Engineer: The target is a nucleotide-binding universal stress protein of the UspA family, from Mucilaginibacter.

Its sequence is: MKTLLIPTDFTQQSIQSIPVLARQYYPQQINIVLVHMLKITDNISELLMLSRRSVEYRHIPDNFYKRCTELERKHSHLINKIAITFFYGSTVAVFNNFLEANEVDAIVMPHDNYQLLFKNSIDPEILIGKSKIEVIAKPETQGIMADIVIEDFELTEEHH

The starting minibinder is: SAEIERQIQRIGRMIRGNPRAAKEFKQIIMGAALEQAVKMDEAGETRSPRGREIYDRFVAVGAAAMKAEISDVDRLLDLLRALVAALKEA

Predicted starting complex, target first:
């Protein structure tokens, strides 16, 4: 079972391509790890704040969790699990360790207009570009936006 | 300090019985320790005996965090204490 890492800014745009991507692996299900990347600090007070998760999780919209659960349910024949996580680091060495720990098989490039939501957010393309794991081009570059709309309609019909 | 220890105890209460929170806490300890080790090595700080000692502490914390079970909350908190101690020395 393959695991895809997808950068998220907690918007619909960051998850709307999941059903189209998952269809490419049919009849096998896939796992999705949604990640927002944060640089990590050597300031002890800030590190303790991150460890309490009091700031970052409060900025995830409640409806984003609901949309991820609905994608899992609606496309349960394609998607085993959607996990939401943060990456903490700024170096390729730490990122490679994160990829191994999450058993990531491929990384999707972030969508156009990706939002850096926090003061310490980092552009995921920087670390992805230094990774040796397979990279899947962003939906807009491959012209799959029309396929996303068509696939969403077809998957809805299949669930009736 | 007493404030740092109070914050560590709050983290312990947050992650007990919460595997997702414990997994992310483990990743924070590991990332912070390994990031510091990489920074010290790239800055040439491991060439001195003191710098090498501090570097080895960061590597040890990172390696232990990688192996730690997410259910062993007390061990995860001890690793955070070791990380904080190493950061104070760096």
């Amino acid at each position: 079972m393959k695991t895809l890492l997808i950068p998220t800014d907690f918007t619909q745009q960051s998850i709307q391509s999941i059903p189209v991507l998952a269809r490419q692996y049919y009849p096998q299900q896939i796992n999705i790890v949604l990640v927002h990347m944060l640089k990590i600090t050597d300031n002890i007070s800030e590190l303790l704040m991150l460890s309490r998760r009091s700031v970052e999780y409060r900025h995830i919209p409640d409806n984003f969790y609901k949309r991820c659960t609905e994608l899992e349910r609606k496309h349960s024949h394609l998607i085993n699990k959607i996990a939401i996580t943060f990456f903490y680091g700024s170096t390729v060495a730490v990122f490679n360790n994160f990829l191994e720990a999450n058993e990531v098989d491929a990384i999707v490039m972030p969508h156009d207009n990706y939002q850096l939501l926090f003061k310490n957010s980092i552009d995921p393309e920087i670390l992805i570009g230094k990774s040796k794991i397979e990279v899947i081009a962003k939906p807009e570059t491959q012209g799959i936006m029309a396929d996303i709309v068509i696939e969403d309609f077809e998957l809805t019909e299949e669930h009736h | 300090s007493a404030e740092i220890e109070r914050q560590i105890q709050r983290i312990g209460r947050m992650i007990r019985g919460n595997p997702r929170a414990a997994k992310e806490f483990k990743q924070i300890i590991m990332g912070a320790a390994l990031e510091q080790a990489v920074k010290m090595d790239e800055a040439g700080e491991t060439r001195s005996p003191r710098g090498r000692e501090i570097y080895d502490r960061f590597v040890a914390v990172g390696a232990a965090a990688m192996k730690a079970e997410i259910s062993d909350v007390d061990r995860l908190l001890d690793l955070l204490r070791a990380l904080v101690a190493a950061l104070k020395e760096a």

Analyst: All structures and binding changes discussed here are computed predictions, not laboratory measurements.

Engineer: What is your verdict on R10E with E24R in the binder: a help, a hindrance, or neither?

Analyst: A large help to predicted binding, and this becomes the working design. In binder helix 1, R10E removes a positive charge beside target R52. In helix 2, position 24 trades a salt bridge with target R53 for one with E56, and now hydrogen-bonds to Y88 and the backbone of L50 and R53. Both plausibly improve the charge match, but their contributions cannot be separated.

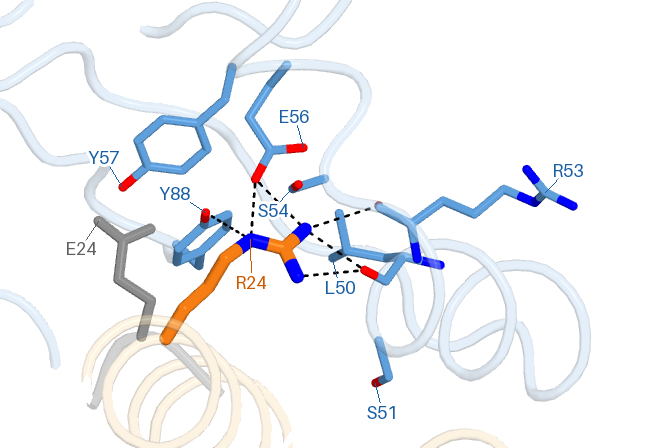
E24R with target L50, R53, E56 and Y88, showing the old side chain in gray, the new in orange and target residues in blue. Each close-up shows one of several predicted models, with close polar atoms joined by dashes; only those that persist from model to model count as bonds in the text.

Engineer: Is the L87D candidate worse at binding than the working design?

Analyst: Yes, it is predicted to be far worse. L87, in binder helix 4, rests against target I44. Aspartate still reaches that residue, but placing a charge against a hydrophobic side chain probably costs favorable contact with water.

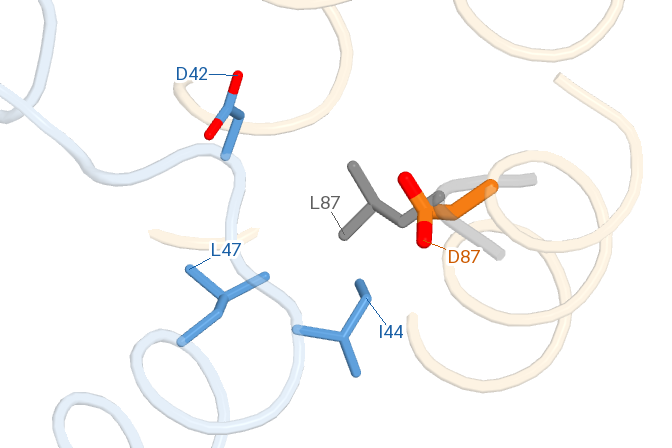
L87D beside target D42, I44 and L47.

Engineer: Suppose Q7W and Q27V are introduced. What happens to binding?

Analyst: It is expected to weaken sharply. In binder helix 1, tryptophan adds contact with target S45 but loses the glutamine's hydrogen bond to R52. In helix 2, valine meets target Y88, where glutamine brushes T85, F86, Y88 and F98. The lost hydrogen bond may matter, though either substitution could be responsible.

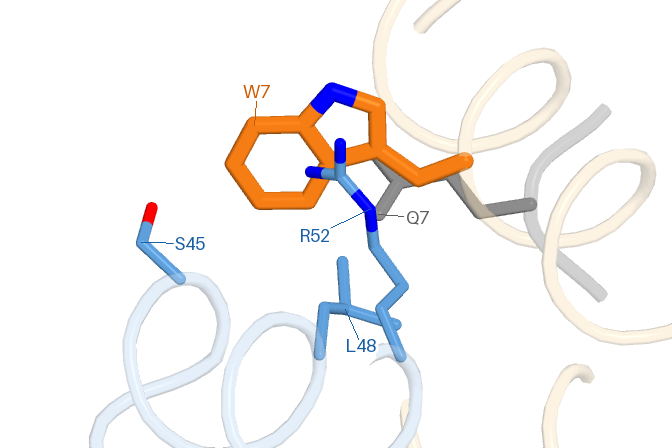
Q7W with target S45, L48 and R52.

Engineer: True or false: with A32F and E35H, the binder no longer binds as well as the working design.

Analyst: True, its modelled binding is much poorer. E35, in binder helix 2, hydrogen-bonds to the side chains and backbone of target loop residues S90 and T91. Histidine bonds to target D42 and S90 instead, while phenylalanine adds T41 to the alanine's contacts with I40 and L47. Either a loosened hold on the loop or crowding could explain the drop.

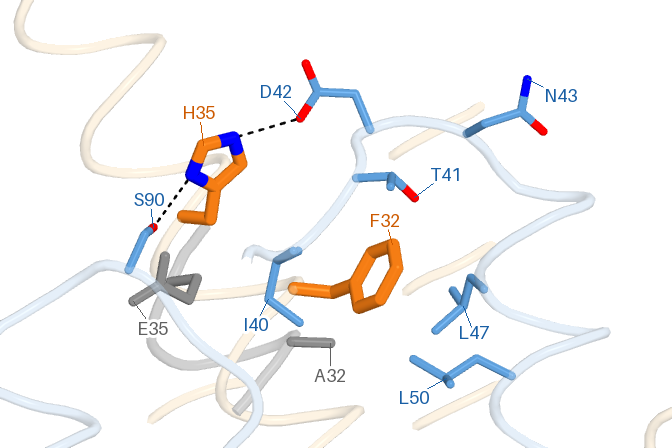
E35H and A32F among target I40, T41, D42, L47 and S90.

Engineer: Is R24N an upgrade?

Analyst: No, a predicted downgrade. Asparagine keeps the hydrogen bond to target Y88 and touches F86, but gives up the E56 salt bridge and the backbone bonds to L50 and R53. Arginine's reach and charge seem useful in this setting, so it stays.

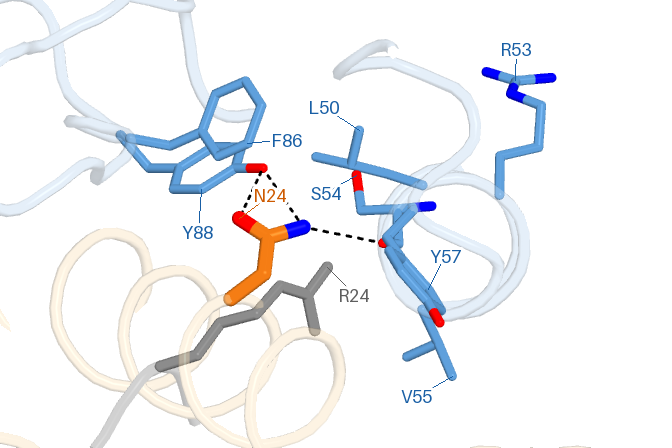
R24N near target L50, R53, F86 and Y88.

Engineer: Do I4L and I28F together help, hinder, or do neither?

Analyst: They greatly hinder predicted binding. Binder position 4, in helix 1, touches target L48 either way. I28, in helix 2, sits against target L50 and Y88, and phenylalanine also reaches I40, L47, S51 and S54. Yet binder Q7 loses target R52, and binder R24 its bond to target L50. The ring may displace its neighbors, though the pairing leaves that uncertain.

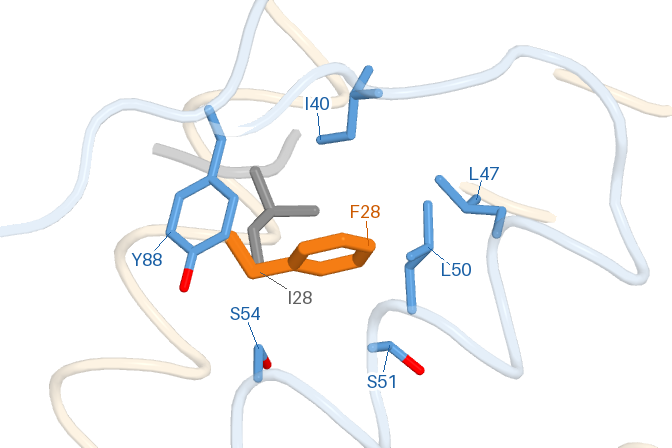
I28F among target I40, L47, L50, S51, S54 and Y88.

Engineer: Does the M14W candidate bind less well than the working design?

Analyst: Yes, the prediction is worse. Both side chains lie against target R52 from binder helix 1, so the larger ring finds no new partner. Small contact shifts elsewhere do not clearly explain the loss.

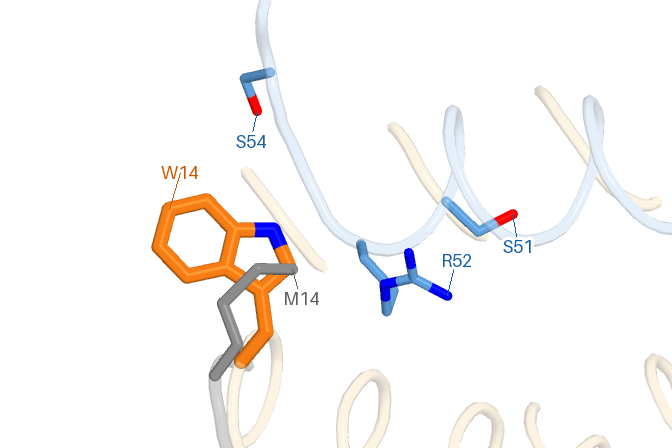
M14W beside target S51, R52 and S54.

Engineer: If R24W and L34W go in, how does binding respond?

Analyst: It is predicted to fall steeply. Tryptophan at binder position 24 meets the target aromatics Y57, F86, Y88 and F118, but sacrifices the E56 salt bridge and the backbone bonds. Position 34, also in helix 2, stays against target N97, while binder E35 loses its bonds to target T91. Aromatic contact apparently fails to compensate in this pair.

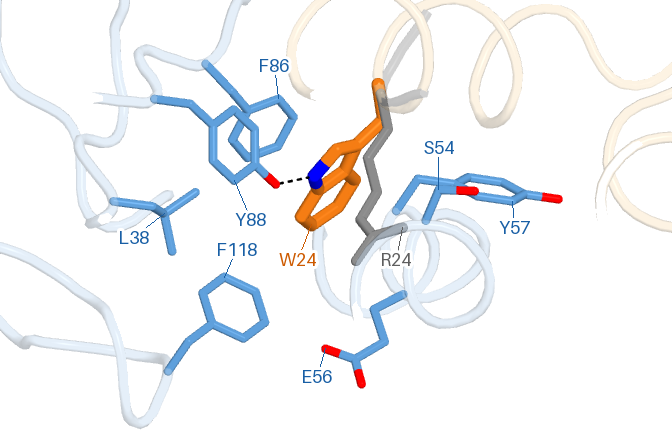
R24W with target E56, Y57, F86, Y88 and F118, the old binder laid onto the new pose.

Engineer: True or false: I28V with L87K binds less well than the working design.

Analyst: True, by a wide predicted margin. Valine keeps the contacts with target L50 and Y88 using a smaller side chain. Lysine remains by target I44 and adds a hydrogen bond to the D42 backbone. As with L87D, a charge beside I44 may be costly, but looser packing at binder position 28 could contribute.

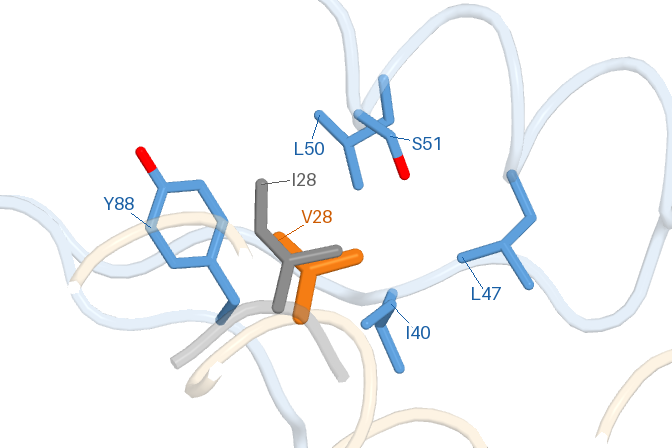
I28V with target I40, L47, L50, S51 and Y88.

Engineer: Is L34A with E35S an upgrade?

Analyst: No, a severe predicted downgrade. In the working design, binder L34 leans on target N97, and binder E35 grips the target loop at S90 and T91. The candidate cannot be placed reliably on the target, so its contacts are unknown. Serine is probably too short to replace glutamate's hydrogen bonds, although trimming the leucine may also hurt.

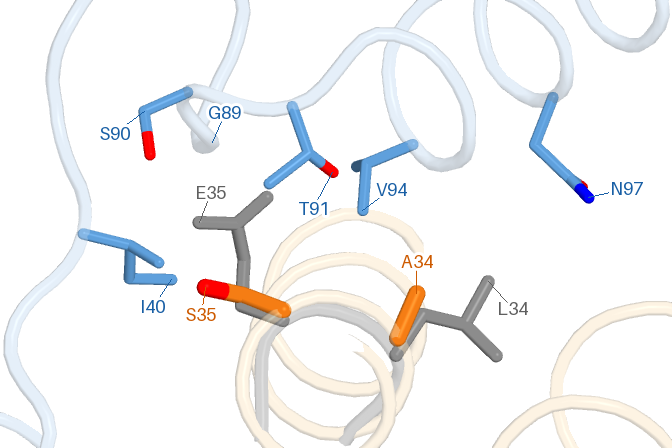
E35S and L34A near target I40, S90, T91, V94 and N97, the candidate laid onto the earlier design's pose.

Engineer: How do you judge Q36K with M66N: a help, a hindrance, or neither?

Analyst: A help to predicted binding, and both enter the working design. In binder helix 2, Q36 only grazes target D42, whereas lysine forms a salt bridge with it, replacing the one from binder K39. In helix 3, M66N largely withdraws from target N97. Better charge placement or relief of crowding could account for the gain.

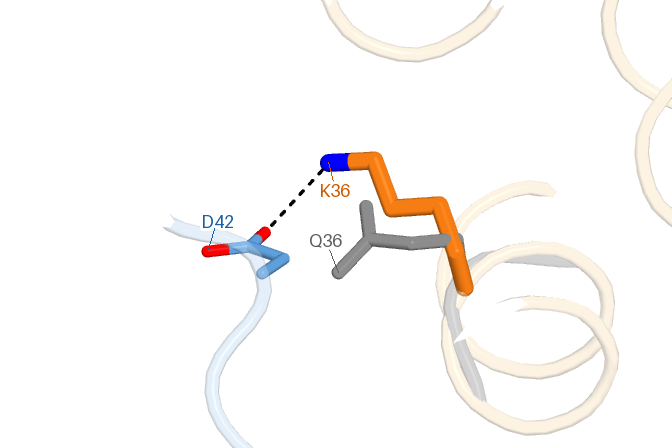
Q36K beside target D42.

Engineer: Is the M30V candidate a poorer binder than the working design?

Analyst: No, it is predicted to be better, and V30 is carried forward. Methionine, in binder helix 2, presses against target N97, while the shorter valine only just reaches it. No new contact explains the improvement. Less bulk here may let the helix settle more comfortably against the target.

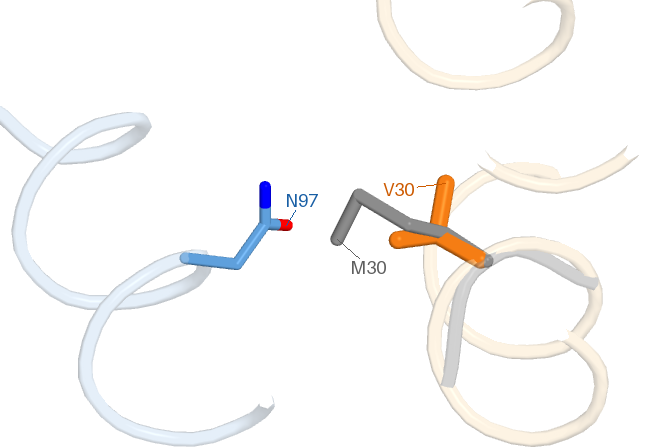
M30V beside target N97.

Engineer: Suppose Q7R and R24N are introduced together. What becomes of binding?

Analyst: Little change is predicted, so the working design stands. At binder position 7, arginine leaves target R52, keeps L48 and hydrogen-bonds to the side chain and backbone of S45. Asparagine again loses the target E56 salt bridge and the backbone bonds, while touching Y57, F86 and Y88. Since R24N alone fares worse, the S45 bonds may compensate, but the working design has also changed since that comparison.

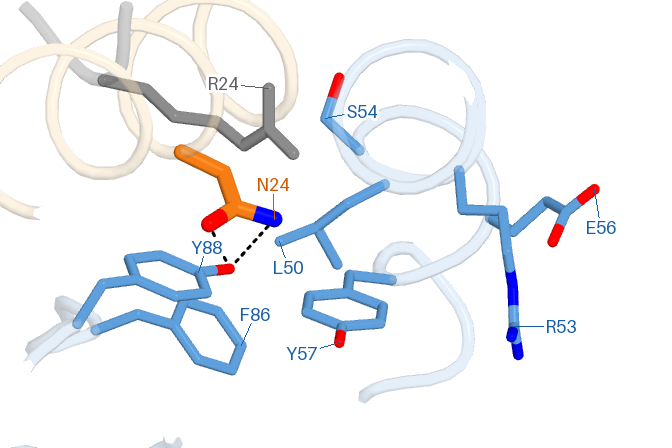
R24N with target L50, R53, E56, Y57, F86 and Y88.

Engineer: True or false: with Q7K and R24H, the binder falls behind the working design.

Analyst: False, its computed binding is about the same, and neither substitution is kept. Lysine stays against target L48 and R52, but loses the hydrogen bond and puts a positive charge near that arginine. Histidine keeps the bond to target Y88 and lies against E56, Y57, F86 and Y88. That packing may offset the lost salt bridge and backbone bonds, though the contacts do not fully explain the tie.

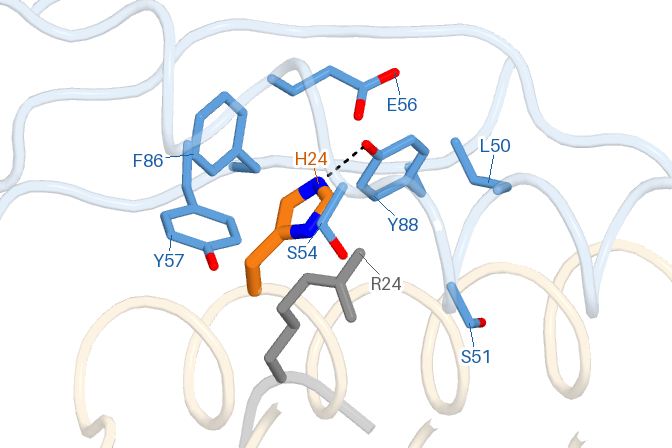
R24H among target S54, E56, Y57, F86 and Y88.

Engineer: Does I28Q with G31E count as an upgrade?

Analyst: No, it is a large downgrade in predicted binding. Binder I28 fits against target L50 and Y88, and binder G31, a turn further along helix 2, skims target I40, Y88 and V94. Neither replacement holds a consistent contact. The binder shifts on the target, and its R24 loses the backbone bonds to target L50 and R53. Polar groups probably suit this largely hydrophobic patch poorly, and glutamate may not fit where glycine does.

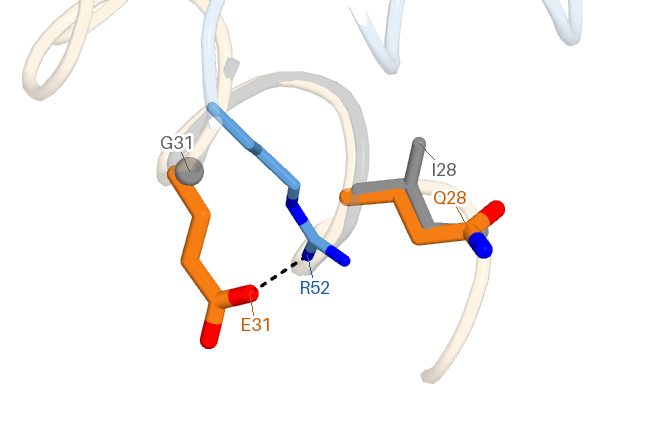
I28Q and G31E with target R52, the old binder laid onto the new pose.

Engineer: What is your verdict on F25T: does it help, hinder, or neither?

Analyst: It hinders modelled binding heavily. F25, in binder helix 2, rests on target S51. Threonine keeps that contact and adds a hydrogen bond to the S51 backbone, but binder I4 leaves target L48, and binder Q7 and R24 lose their bonds to target R52 and Y88, respectively. The ring may support the surrounding packing in a way a small polar side chain cannot.

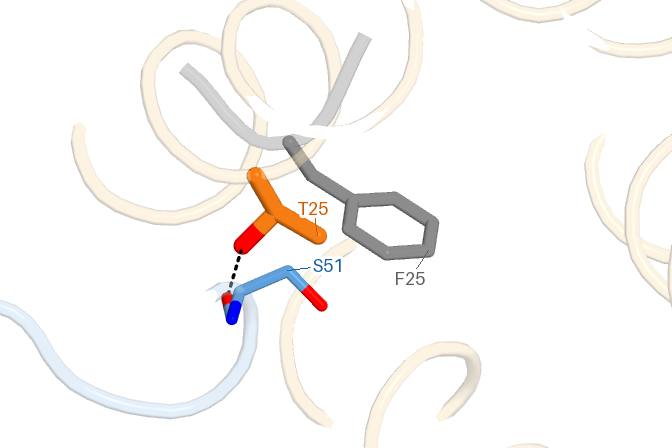
F25T beside target S51.

Engineer: Which design comes out best overall?

Analyst: The working design carrying R10E, E24R, M30V, Q36K and M66N. It is predicted to bind far better than the starting minibinder, and its interface is modelled with confidence.

Its sequence is: SAEIERQIQEIGRMIRGNPRAAKRFKQIIVGAALEKAVKMDEAGETRSPRGREIYDRFVAVGAAANKAEISDVDRLLDLLRALVAALKEA

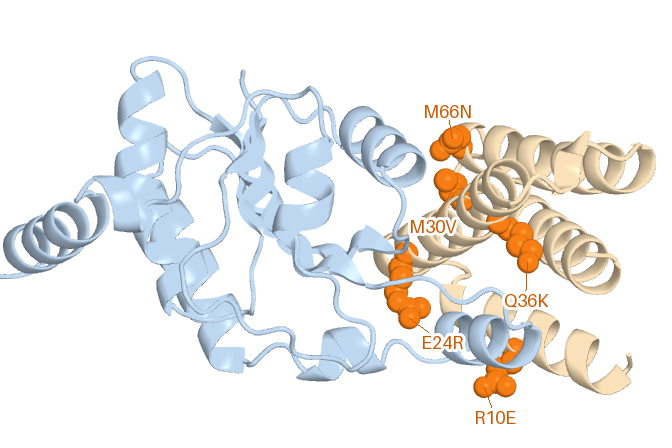
The whole final complex, with the target in pale blue, the binder in pale orange and the side chains that differ from the start as orange spheres.

Engineer: What does this target want from a binder?

Analyst: The predictions favor an interface centered on binder helix 2, with hydrophobic side chains of the right size: isoleucine at 28 against target L50 and Y88, phenylalanine at 25 over target S51, and, from helix 4, leucine at 87 against target I44.

Around these, they favor well-matched polar groups. Glutamate at binder position 35 holds the target loop at S90 and T91, glutamate at 10 pairs with target R52, and lysine at 36 with target D42. Arginine at 24 reaches target E56 and the nearby backbone, though asparagine or histidine is tolerated in candidates that also have a positive residue at 7. Near target N97, valine is preferred to methionine at binder position 30.

The predictions argue against a charge at binder position 87, threonine at 25 and tryptophan at 14. With less certainty, because the evidence comes from paired substitutions, they also discourage replacing I28 or E35, putting glutamate at 31, and adding large aromatic rings at 7, 24, 32 or 34, even where those rings touch more of the target.